The binder covered a face built mostly of strands on a phage-related protein from Xanthomonadaceae, along with an adjoining loop. Threonines, valines and alanines made up much of this surface, with basic side chains nearby. The binder was a nanobody (VHH) of 120 residues.

Target sequence, possibly a single domain of the protein: MSADAIFADAAVDLFAEQGVPATVRRGKDAPVAVTIIVQRNQERLGNYGVAVSCVDTVAFLVAAWTPQSGDVVVWTDLLGTHTRKVDGLPANDGFVATAVLHG

Starting nanobody: QVQLQESGGGLVQAGGSLRLSCAASGSISGIVVTGWYRQAPGKQRELVAAIFPGNITFYANSVKGRFTISRDNAANTVYLQMNSLKPEDTAVYYCNVSQLDDDGDEEQYWGQGTQVTVSS

Computed backbone of the complex, before any changes:
Amino acid sequence: MSADAIFADAAVDLFAEQGVPATVRRGKDAPVAVTIIVQRNQERLGNYGVAVSCVDTVAFLVAAWTPQSGDVVVWTDLLGTHTRKVDGLPANDGFVATAVLHG
Amino acid sequence: QVQLQESGGGLVQAGGSLRLSCAASGSISGIVVTGWYRQAPGKQRELVAAIFPGNITFYANSVKGRFTISRDNAANTVYLQMNSLKPEDTAVYYCNVSQLDDDGDEEQYWGQGTQVTVSS
């Protein structure tokens, strides 16, 4: 089994265990159902390893969706329905893309 | 602009079944999620089930295996089939529809609620 196959399987397993259903829309295109992982209050580190801000992030399986700035993400949890926009360039390791959610 | 008409609530004995319906009409521009919520007296409203495009579903742990959400896209109607009902399912059930406008801003619509009462 190649290293790429191992990482792809691990990413799929992670999203199967921790992912939530969501809808993503780009521009005025038809909305697309995806599985996402949302993480709140993630520290962004500055110089000397000190946190300079906290952000919420959204992660996608790259095989399902590659996020871009301005994508609108909608998901539902026990607190209700949430609508947020992808902000900035996502980090992408070829299997999982993680983007900051605009506040 | 979007009107939601809920139906199917009522009084049922524990172990029984009910089917709720939520019909949407009006200015529908692309629903991104439809959910059923419930609120018991003195409690916060909680999500019960949600359905996304492509018929992807989500359920609260307390209802998994007993409740099924489904959709008829032609009728713009979402159903909640509630089986094996328990007294703790007693609540007002609300339908919620979320759609996005052209600018990507959320529009949420709520039904007026339908009472479900489960006697022991």
């Amino acid at each position: 089994m190649s290293a790429d196959a191992i990482f792809a399987d691990a990413a799929v397993d992670l999203f199967a265990e921790q992912g939530v259903p969501a809808t993503v829309r780009r521009g005025k295109d038809a909305p697309v159902a995806v599985t996402i992982i949302v993480q709140r209050n993630q520290e962004r580190l500055g110089n000397y390893g000190v946190a300079v801000s906290c952000v919420d992030t959204v992660a996608f399986l790259v095989a399902a969706w590659t996020p871009q700035s301005g994508d609108v993400v909608v998901w539902t949890d026990l607190l209700g329905t949430h609508t947020r926009k992808v902000d900035g360039l996502p980090a992408n390791d070829g299997f999982v893309a993680t983007a900051v959610l605009h506040g | 602009q979007v009107q939601l008409q809920e139906s199917g609530g009522g009084l049922v004995q524990a172990g029984g079944s009910l089917r709720l319906s939520c019909a949407a009409s009006g200015s529908i521009s692309g629903i991104v999620v439809t959910g059923w919520y419930r609120q018991a007296p003195g409690k916060q409203r909680e999500l019960v089930a949600a359905i996304f495009p492509g018929n992807i579903t989500f359920y609260a742990n307390s209802v998994k295996g007993r409740f099924t959400i489904s959709r008829d896209n032609a009728a713009n109607t979402v159903y909640l089939q509630m089986n094996s009902l328990k007294p703790e399912d007693t609540a007002v059930y609300y339908c919620n529809v979320s759609q996005l406008d052209d600018d990507g801003d959320e529009e949420q619509y709520w039904g007026q609620g339908t009472q479900v009462t489960v006697s022991s």

Numbering ran sequentially along each chain and followed no antibody scheme. All structures were computed, and so was every verdict on whether binding rose, fell or held; nothing was measured. Each mutant was built on the current lead, initially the starting nanobody, and its edits were kept only if it replaced that lead.

At the start, the nanobody's Val32 in CDR1 lay against target Thr23, Pro31 and Val74. CDR2 covered the area around target Pro21, framework Tyr37 and Leu47 met target Thr76, Gly80 and Thr81, and CDR3 reached target Arg25, Val72 and Thr83.

## Mutant 1

With leucine in place of Phe52 (CDR2) and glutamine in place of Glu106 (CDR3), the nanobody underperformed in silico. Phe52 had rested on target Pro21, Ala22, Trp75 and Thr76, and Glu106 had hydrogen-bonded to target Thr83. The mutant gave no reliable pose, so the cost could not be traced to either edit.

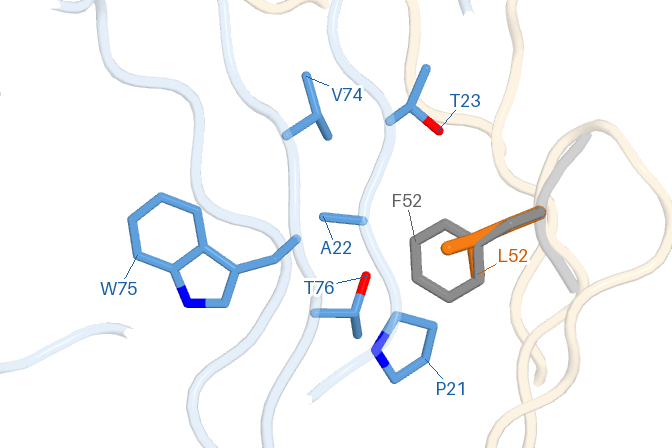
Leucine in place of Phe52, overlaid on the earlier pose near target Pro21, Ala22, Trp75 and Thr76, with the old side chain gray, the new one orange and target residues blue. Here and below, any dashes link polar atoms that lie close in one sampled model; the description keeps to bonds found in a majority of the models.

## Mutant 2

Isoleucine in place of Val32 and glutamate in place of Ile56 (CDR2) were predicted to be very harmful. Val32 had also made a backbone hydrogen bond to target Thr23, while Ile56 only grazed target Pro21 and Ala33. No dependable pose emerged. Extra bulk at 32 or a charge beside those nonpolar residues could have been responsible.

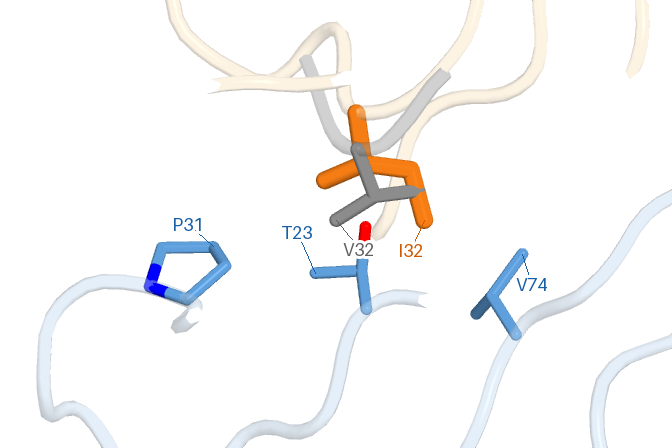
Isoleucine in place of Val32, with target Thr23, Pro31 and Val74.

## Mutant 3

The predicted effect of tyrosine in place of Val33 (CDR1) and glutamine in place of Asp103 (CDR3) was strongly negative. Val33 had lightly touched target Val74, Thr76 and Thr81, and Asp103 had skimmed target Arg25 and Lys85. The mutant could not be placed confidently. The ring may have fitted poorly, or the lost negative charge may have mattered.

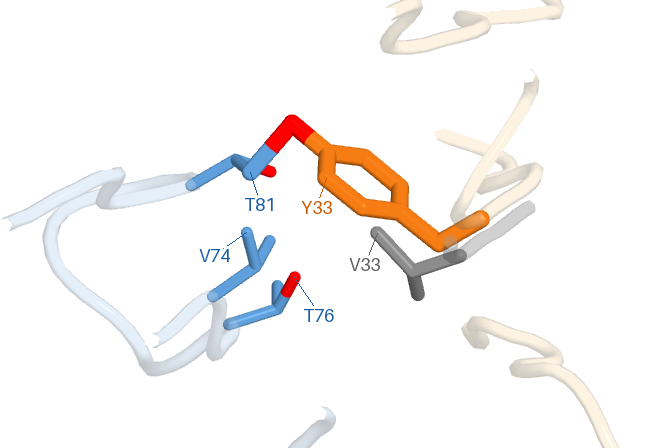
Tyrosine in place of Val33, with target Val74, Thr76 and Thr81.

## Mutant 4

This mutant carried isoleucine in place of Phe52 and tryptophan in place of Ile56, and it underperformed in silico. The edits removed a well-packed ring and put a larger one at the margin, by target Pro21 and Ala33. With the pose uncertain, their effects could not be separated.

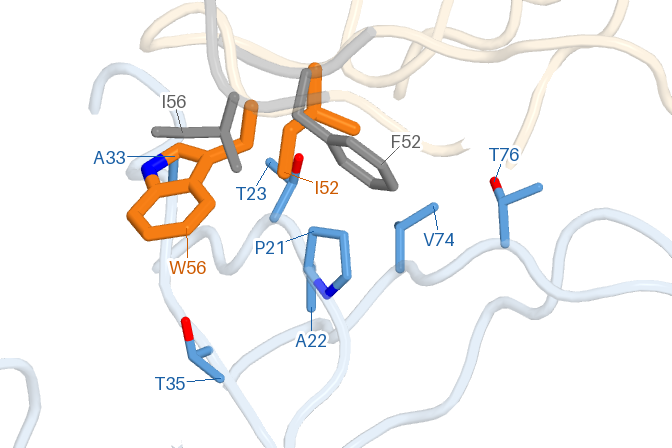
Isoleucine in place of Phe52 and tryptophan in place of Ile56, near target Pro21, Ala22, Ala33 and Thr76.

## Mutant 5

Glycine in place of Phe52, with glutamine in place of Leu100 (CDR3), was predicted to be severely harmful. Leu100 had leaned on target Arg25 and Val72. No convincing pose was found, plausibly because both CDR2 and CDR3 had lost a hydrophobic contact.

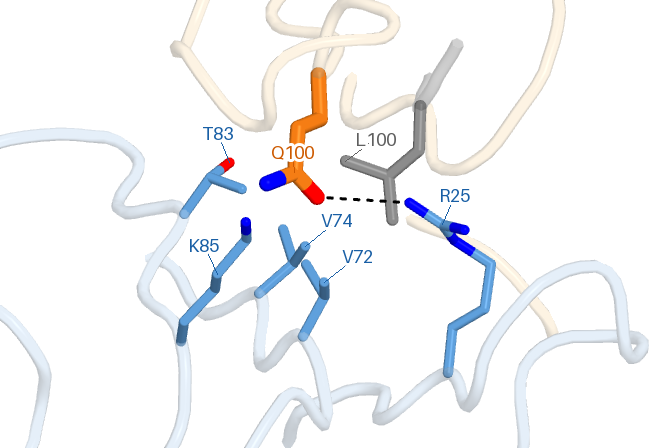
Glutamine in place of Leu100, with target Arg25 and Val72.

## Mutant 6

Given glutamate in place of Pro53 (CDR2), the nanobody outperformed the starting design in silico by a wide margin. Proline had sat against target Thr23. Glutamate formed a salt bridge with target Arg25 and lay along target Pro31, and pairing with that positive charge was the likely source of the gain.

Elsewhere, the binder's Asn96 and Val97 engaged target Thr81 and its Ile56 reached target Pro31, while its Phe52 left target Pro21. This mutant became the current lead.

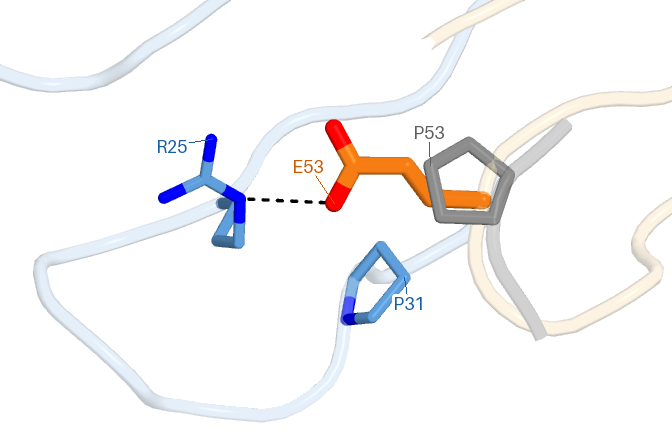
Glutamate in place of Pro53, with target Arg25 and Pro31 and the old binder overlaid on the new pose.

## Mutant 7

For phenylalanine in place of Val97 and tyrosine in place of Glu106, both in CDR3, the predicted effect was negative. Position 97 lost its backbone hydrogen bond to target Thr81. Tyr106 kept glutamate's packing on target His82, Thr83 and Arg84 and its bond to His82, but lost the one to the Thr83 backbone. The binder's Ser98 also let go of that backbone, bonding to target Thr81 and His82 instead. The rings may have disturbed CDR3's alignment along this stretch.

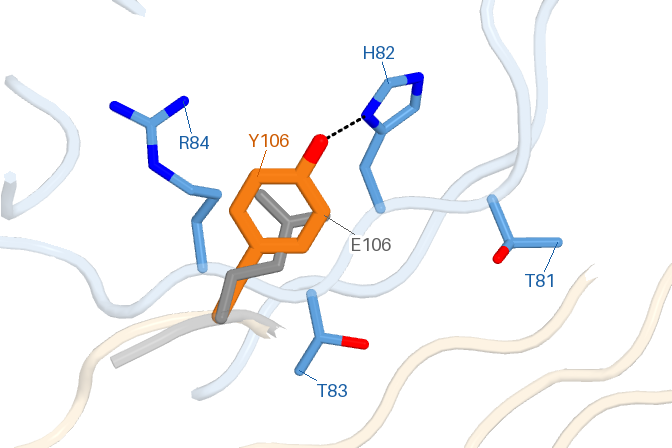
Tyrosine in place of Glu106, with target His82, Thr83 and Arg84.

## Mutant 8

Arginine in place of Phe58 (CDR2) and aspartate in place of Gly104 (CDR3) were together predicted to be helpful. Arginine rested on target Pro21, as phenylalanine had. Glycine had hardly reached target Lys85 and His102, whereas aspartate packed against Lys85 and formed a salt bridge with it. That charge pair was a plausible explanation, although neither edit was tested alone. Both were carried forward in the new current lead.

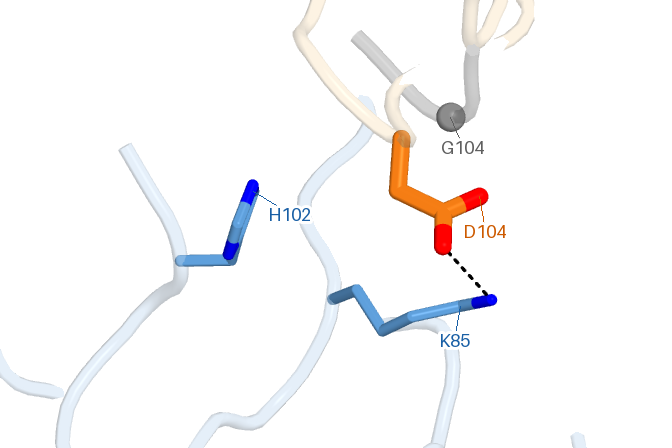
Aspartate in place of Gly104, with target Lys85 and His102.

## Mutant 9

A mutant with leucine in place of Gly54 and glycine in place of Asn55, both in CDR2, underperformed in silico. Gly54 had only brushed target Pro31, while leucine spread over target Thr23, Pro31, Val32 and Ala33. Neither residue at 55 held a steady contact. The pose shifted, and the binder's Val33 lost target Val74. The added packing did not explain the decline; a more flexible loop with glycine at 55 was one possibility.

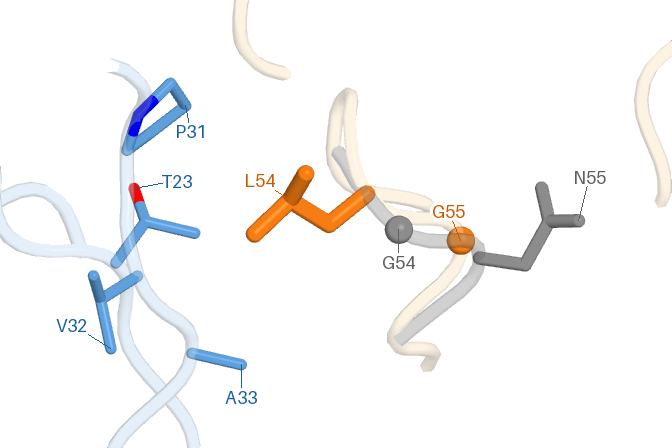
Leucine in place of Gly54 and glycine in place of Asn55, near target Thr23, Pro31, Val32 and Ala33, with the old binder overlaid on the new pose.

## Mutant 10

The predicted effect was sharply negative for alanine in place of Glu53 with valine in place of Ile56. Alanine could not form the salt bridge to target Arg25, and valine shortened a side chain that had lain on target Thr23 and Pro31. No trustworthy pose remained. The missing charge was the likelier cause, though it was not isolated.

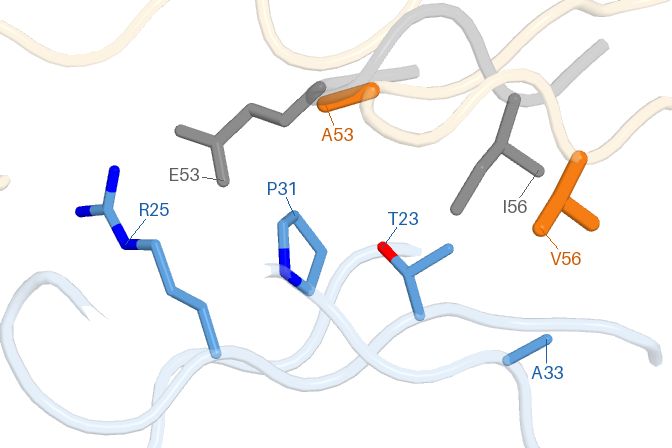
Alanine in place of Glu53 and valine in place of Ile56, with target Thr23, Arg25 and Pro31.

## Mutant 11

Leucine in place of Phe52, this time alone, was predicted to be harmless, with no clear gain. In the current lead the ring covered target Thr23, Val74, Trp75 and Thr76. Leucine kept Thr23 and Val74 and exchanged the others for Ala22, suggesting that an aliphatic side chain sufficed here. The edit was not kept.

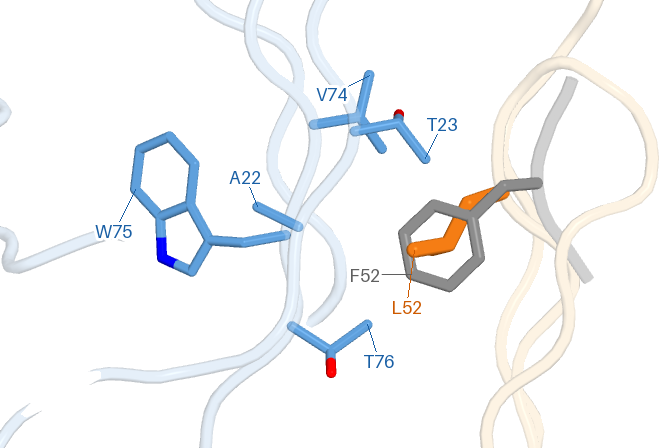
Leucine in place of Phe52, with target Ala22, Thr23, Val74, Trp75 and Thr76.

## Mutant 12

With methionine in place of Asn96, at the base of CDR3, and tyrosine in place of Asp104, the design badly underperformed in silico. Asn96 had packed on target Gly80 and Thr81 and hydrogen-bonded to Thr81, and Asp104 had paired with target Lys85. The pose was unresolved, but methionine lacked the amide and tyrosine the charge, so either loss could have contributed.

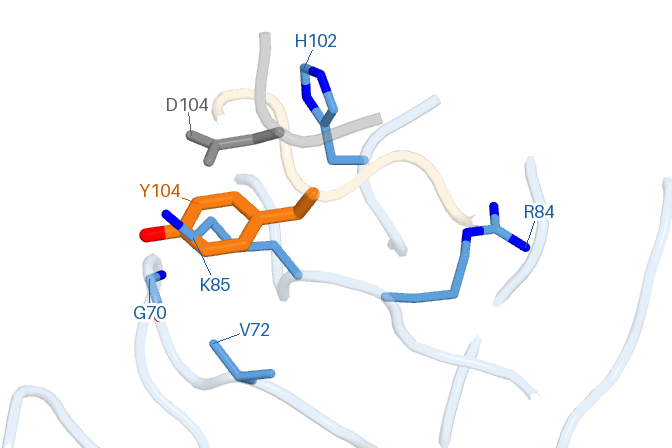
Tyrosine in place of Asp104, overlaid on the earlier pose near target Val72 and Lys85.

## Mutant 13

Methionine in place of Val33 and serine in place of Gly35, both in CDR1, had a large negative predicted effect. Val33 had nestled against target Val74 and Thr81, with Gly35 just touching Thr81. Both replacements were larger and may have crowded this spot, but there was no reliable pose to check.

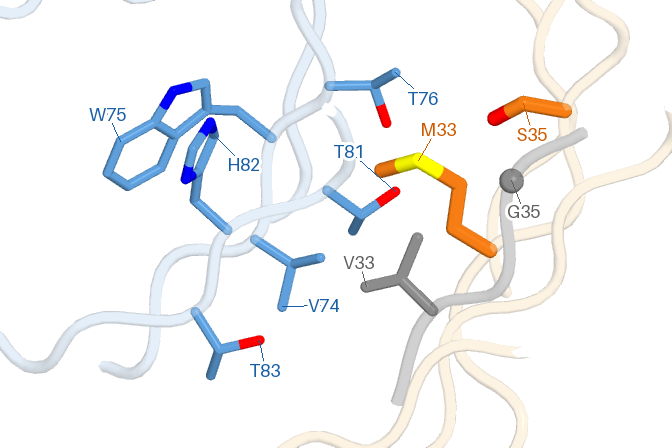
Methionine in place of Val33 and serine in place of Gly35, with target Val74, Thr76 and Thr81.

## Mutant 14

Glutamine in place of Glu106, on its own, had a neutral predicted effect. Like glutamate, it lay on target His82, Thr83 and Arg84 and hydrogen-bonded to the Thr83 backbone, so the charge appeared dispensable. The current lead stayed. Both edits of mutant 1 had now been tolerated singly, so their earlier cost may have reflected the combination or the different background.

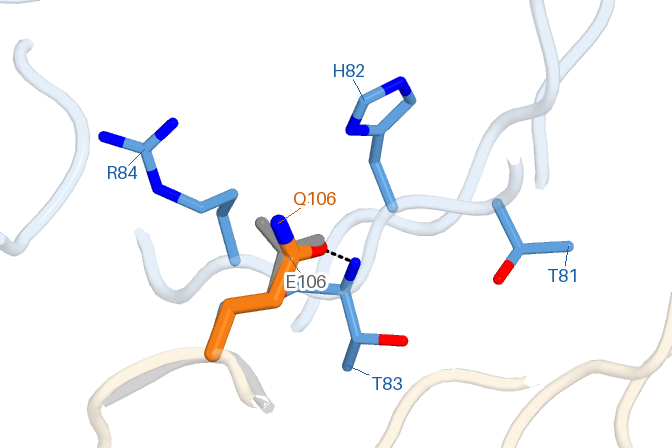
Glutamine in place of Glu106, with target His82, Thr83 and Arg84.

## Mutant 15

Leucine in place of Glu53 and phenylalanine in place of Arg58 were predicted to be harmful. Leucine lost the salt bridge and made only glancing contact with target Arg25 and Pro31. The restored phenylalanine sat on target Pro21, just as arginine had. This again pointed to the acid at 53, without excluding a role for Arg58.

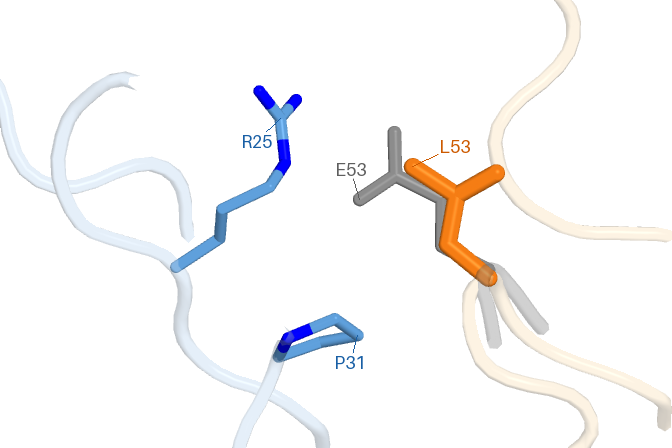
Leucine in place of Glu53, with target Arg25 and Pro31.

## Mutant 16

Combining leucine in place of Phe52 with leucine in place of Gly54 gave a mutant that outperformed the current lead in silico. Leu52 settled on target Ala22, Thr23 and Val74, and Leu54 covered target Pro31, Val32 and Ala33, a nonpolar patch that glycine had left nearly bare. The pose shifted, bringing the binder's Tyr37 to the backbone of target Thr81 and its Leu47 onto target Gly80.

Since Leu52 alone had been neutral, the gain probably involved Leu54. Mutant 9 suggested that this depended on its neighbors, either having Leu52 or keeping Asn55. Both leucines entered the current lead.

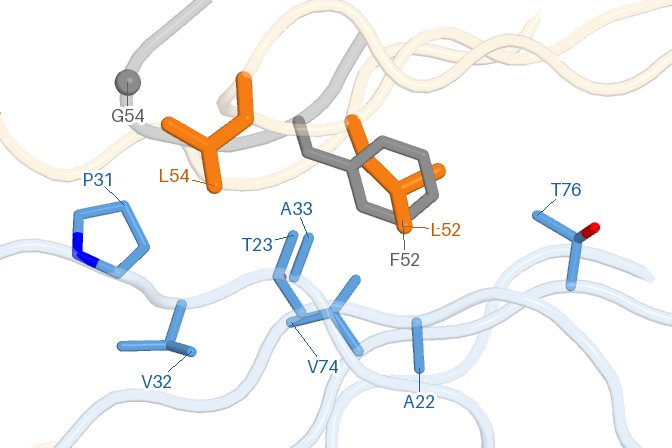
Leucine in place of both Phe52 and Gly54, with target Ala22, Thr23, Pro31, Val32, Ala33 and Val74.

## Mutant 17

Isoleucine in place of Val33, paired with asparagine in place of Leu100, was predicted to be highly harmful. Isoleucine kept target Val74 and Thr81 and added Trp75 and Thr76, but the binder's Leu52 came away from target Thr23 and Val74. Asparagine left target Val72, where leucine had packed, for Thr83. The lost hydrophobic contacts apparently outweighed the new ones.

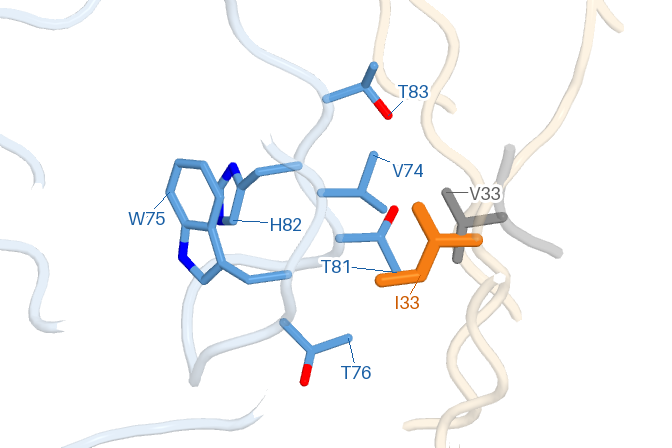
Isoleucine in place of Val33, with target Val74, Trp75, Thr76 and Thr81.

## Mutant 18

The nanobody with isoleucine in place of Val33 and tryptophan in place of Asp102 (CDR3) greatly underperformed in silico. Here isoleucine held only target Val74, losing Thr81. Asp102 had grazed target Lys28, and tryptophan found no stable partner. The pose moved, pulling the binder's Leu47 off target Thr76 and Gly80 and its Leu52 off target Thr23. Both Ile33 mutants thus lost packing at Leu47 and Leu52, hinting that even one extra carbon unsettled the fit.

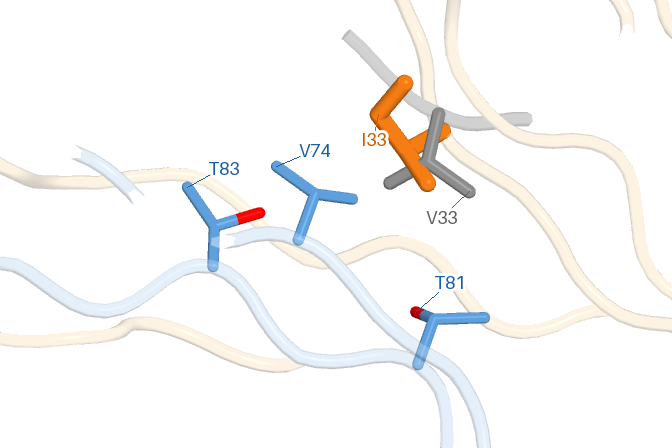
Isoleucine in place of Val33, with target Val74 and Thr81.

## Mutant 19

For alanine in place of Val32 and phenylalanine in place of Val33, the predicted effect was heavily negative. Alanine lost valine's contact with target Val74. Phenylalanine still touched Val74 but traded packing on target Thr81 for a backbone hydrogen bond. In the shifted pose, the binder's Leu47 and Arg58 both left target Thr76. One side chain may have been too small and the other too large.

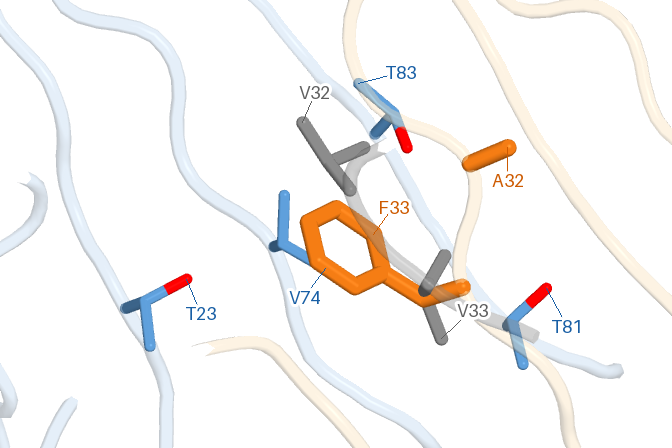
Alanine in place of Val32 and phenylalanine in place of Val33, with target Thr23, Val74 and Thr81.

## The final design

Mutant 16 was the best overall. It far outperformed the starting nanobody in silico, with a confidently predicted interface, and differed from it by Leu52, Glu53, Leu54, Arg58 and Asp104.

Final sequence: QVQLQESGGGLVQAGGSLRLSCAASGSISGIVVTGWYRQAPGKQRELVAAILELNITRYANSVKGRFTISRDNAANTVYLQMNSLKPEDTAVYYCNVSQLDDDDDEEQYWGQGTQVTVSS

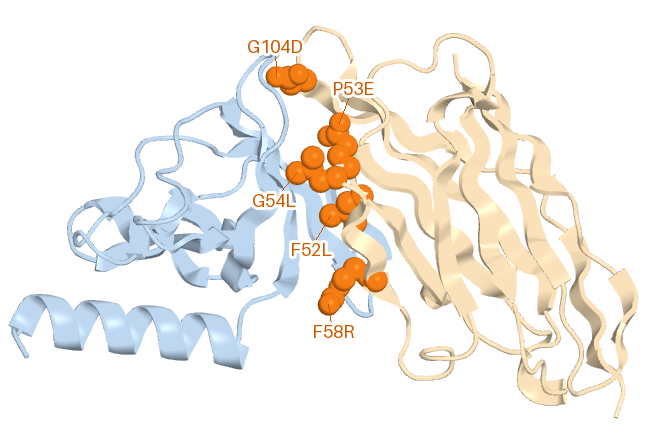
The whole final complex, with the target pale blue, the binder pale orange and side chains that differ from the start as orange spheres.

## What the target wanted

The predictions favored acids facing the target's basic residues. The clearest case was the binder's Glu53 against target Arg25. An acidic CDR3 near target Lys85 also seemed useful, although in the final pose Asp105 made that salt bridge and Asp104 packed on target Val72.

They also favored aliphatic side chains on the nonpolar patches: the binder's Val32 and Val33 on target Val74, Leu54 on target Pro31 to Ala33, and Leu100 on target Val72. Position 52 accepted leucine or phenylalanine once the lead had improved, and 106 accepted glutamate or glutamine. Framework Tyr37 and Leu47 held the stretch from target Thr76 to Thr81, with Ile56 and Arg58 on target Pro21.

The predictions argued against removing the acid at 53, enlarging Val33, resizing Val32, making 100 polar or adding aromatic rings to CDR3. Each of these was tried only alongside another edit, so the warnings were inferences, best supported at 53 and 33.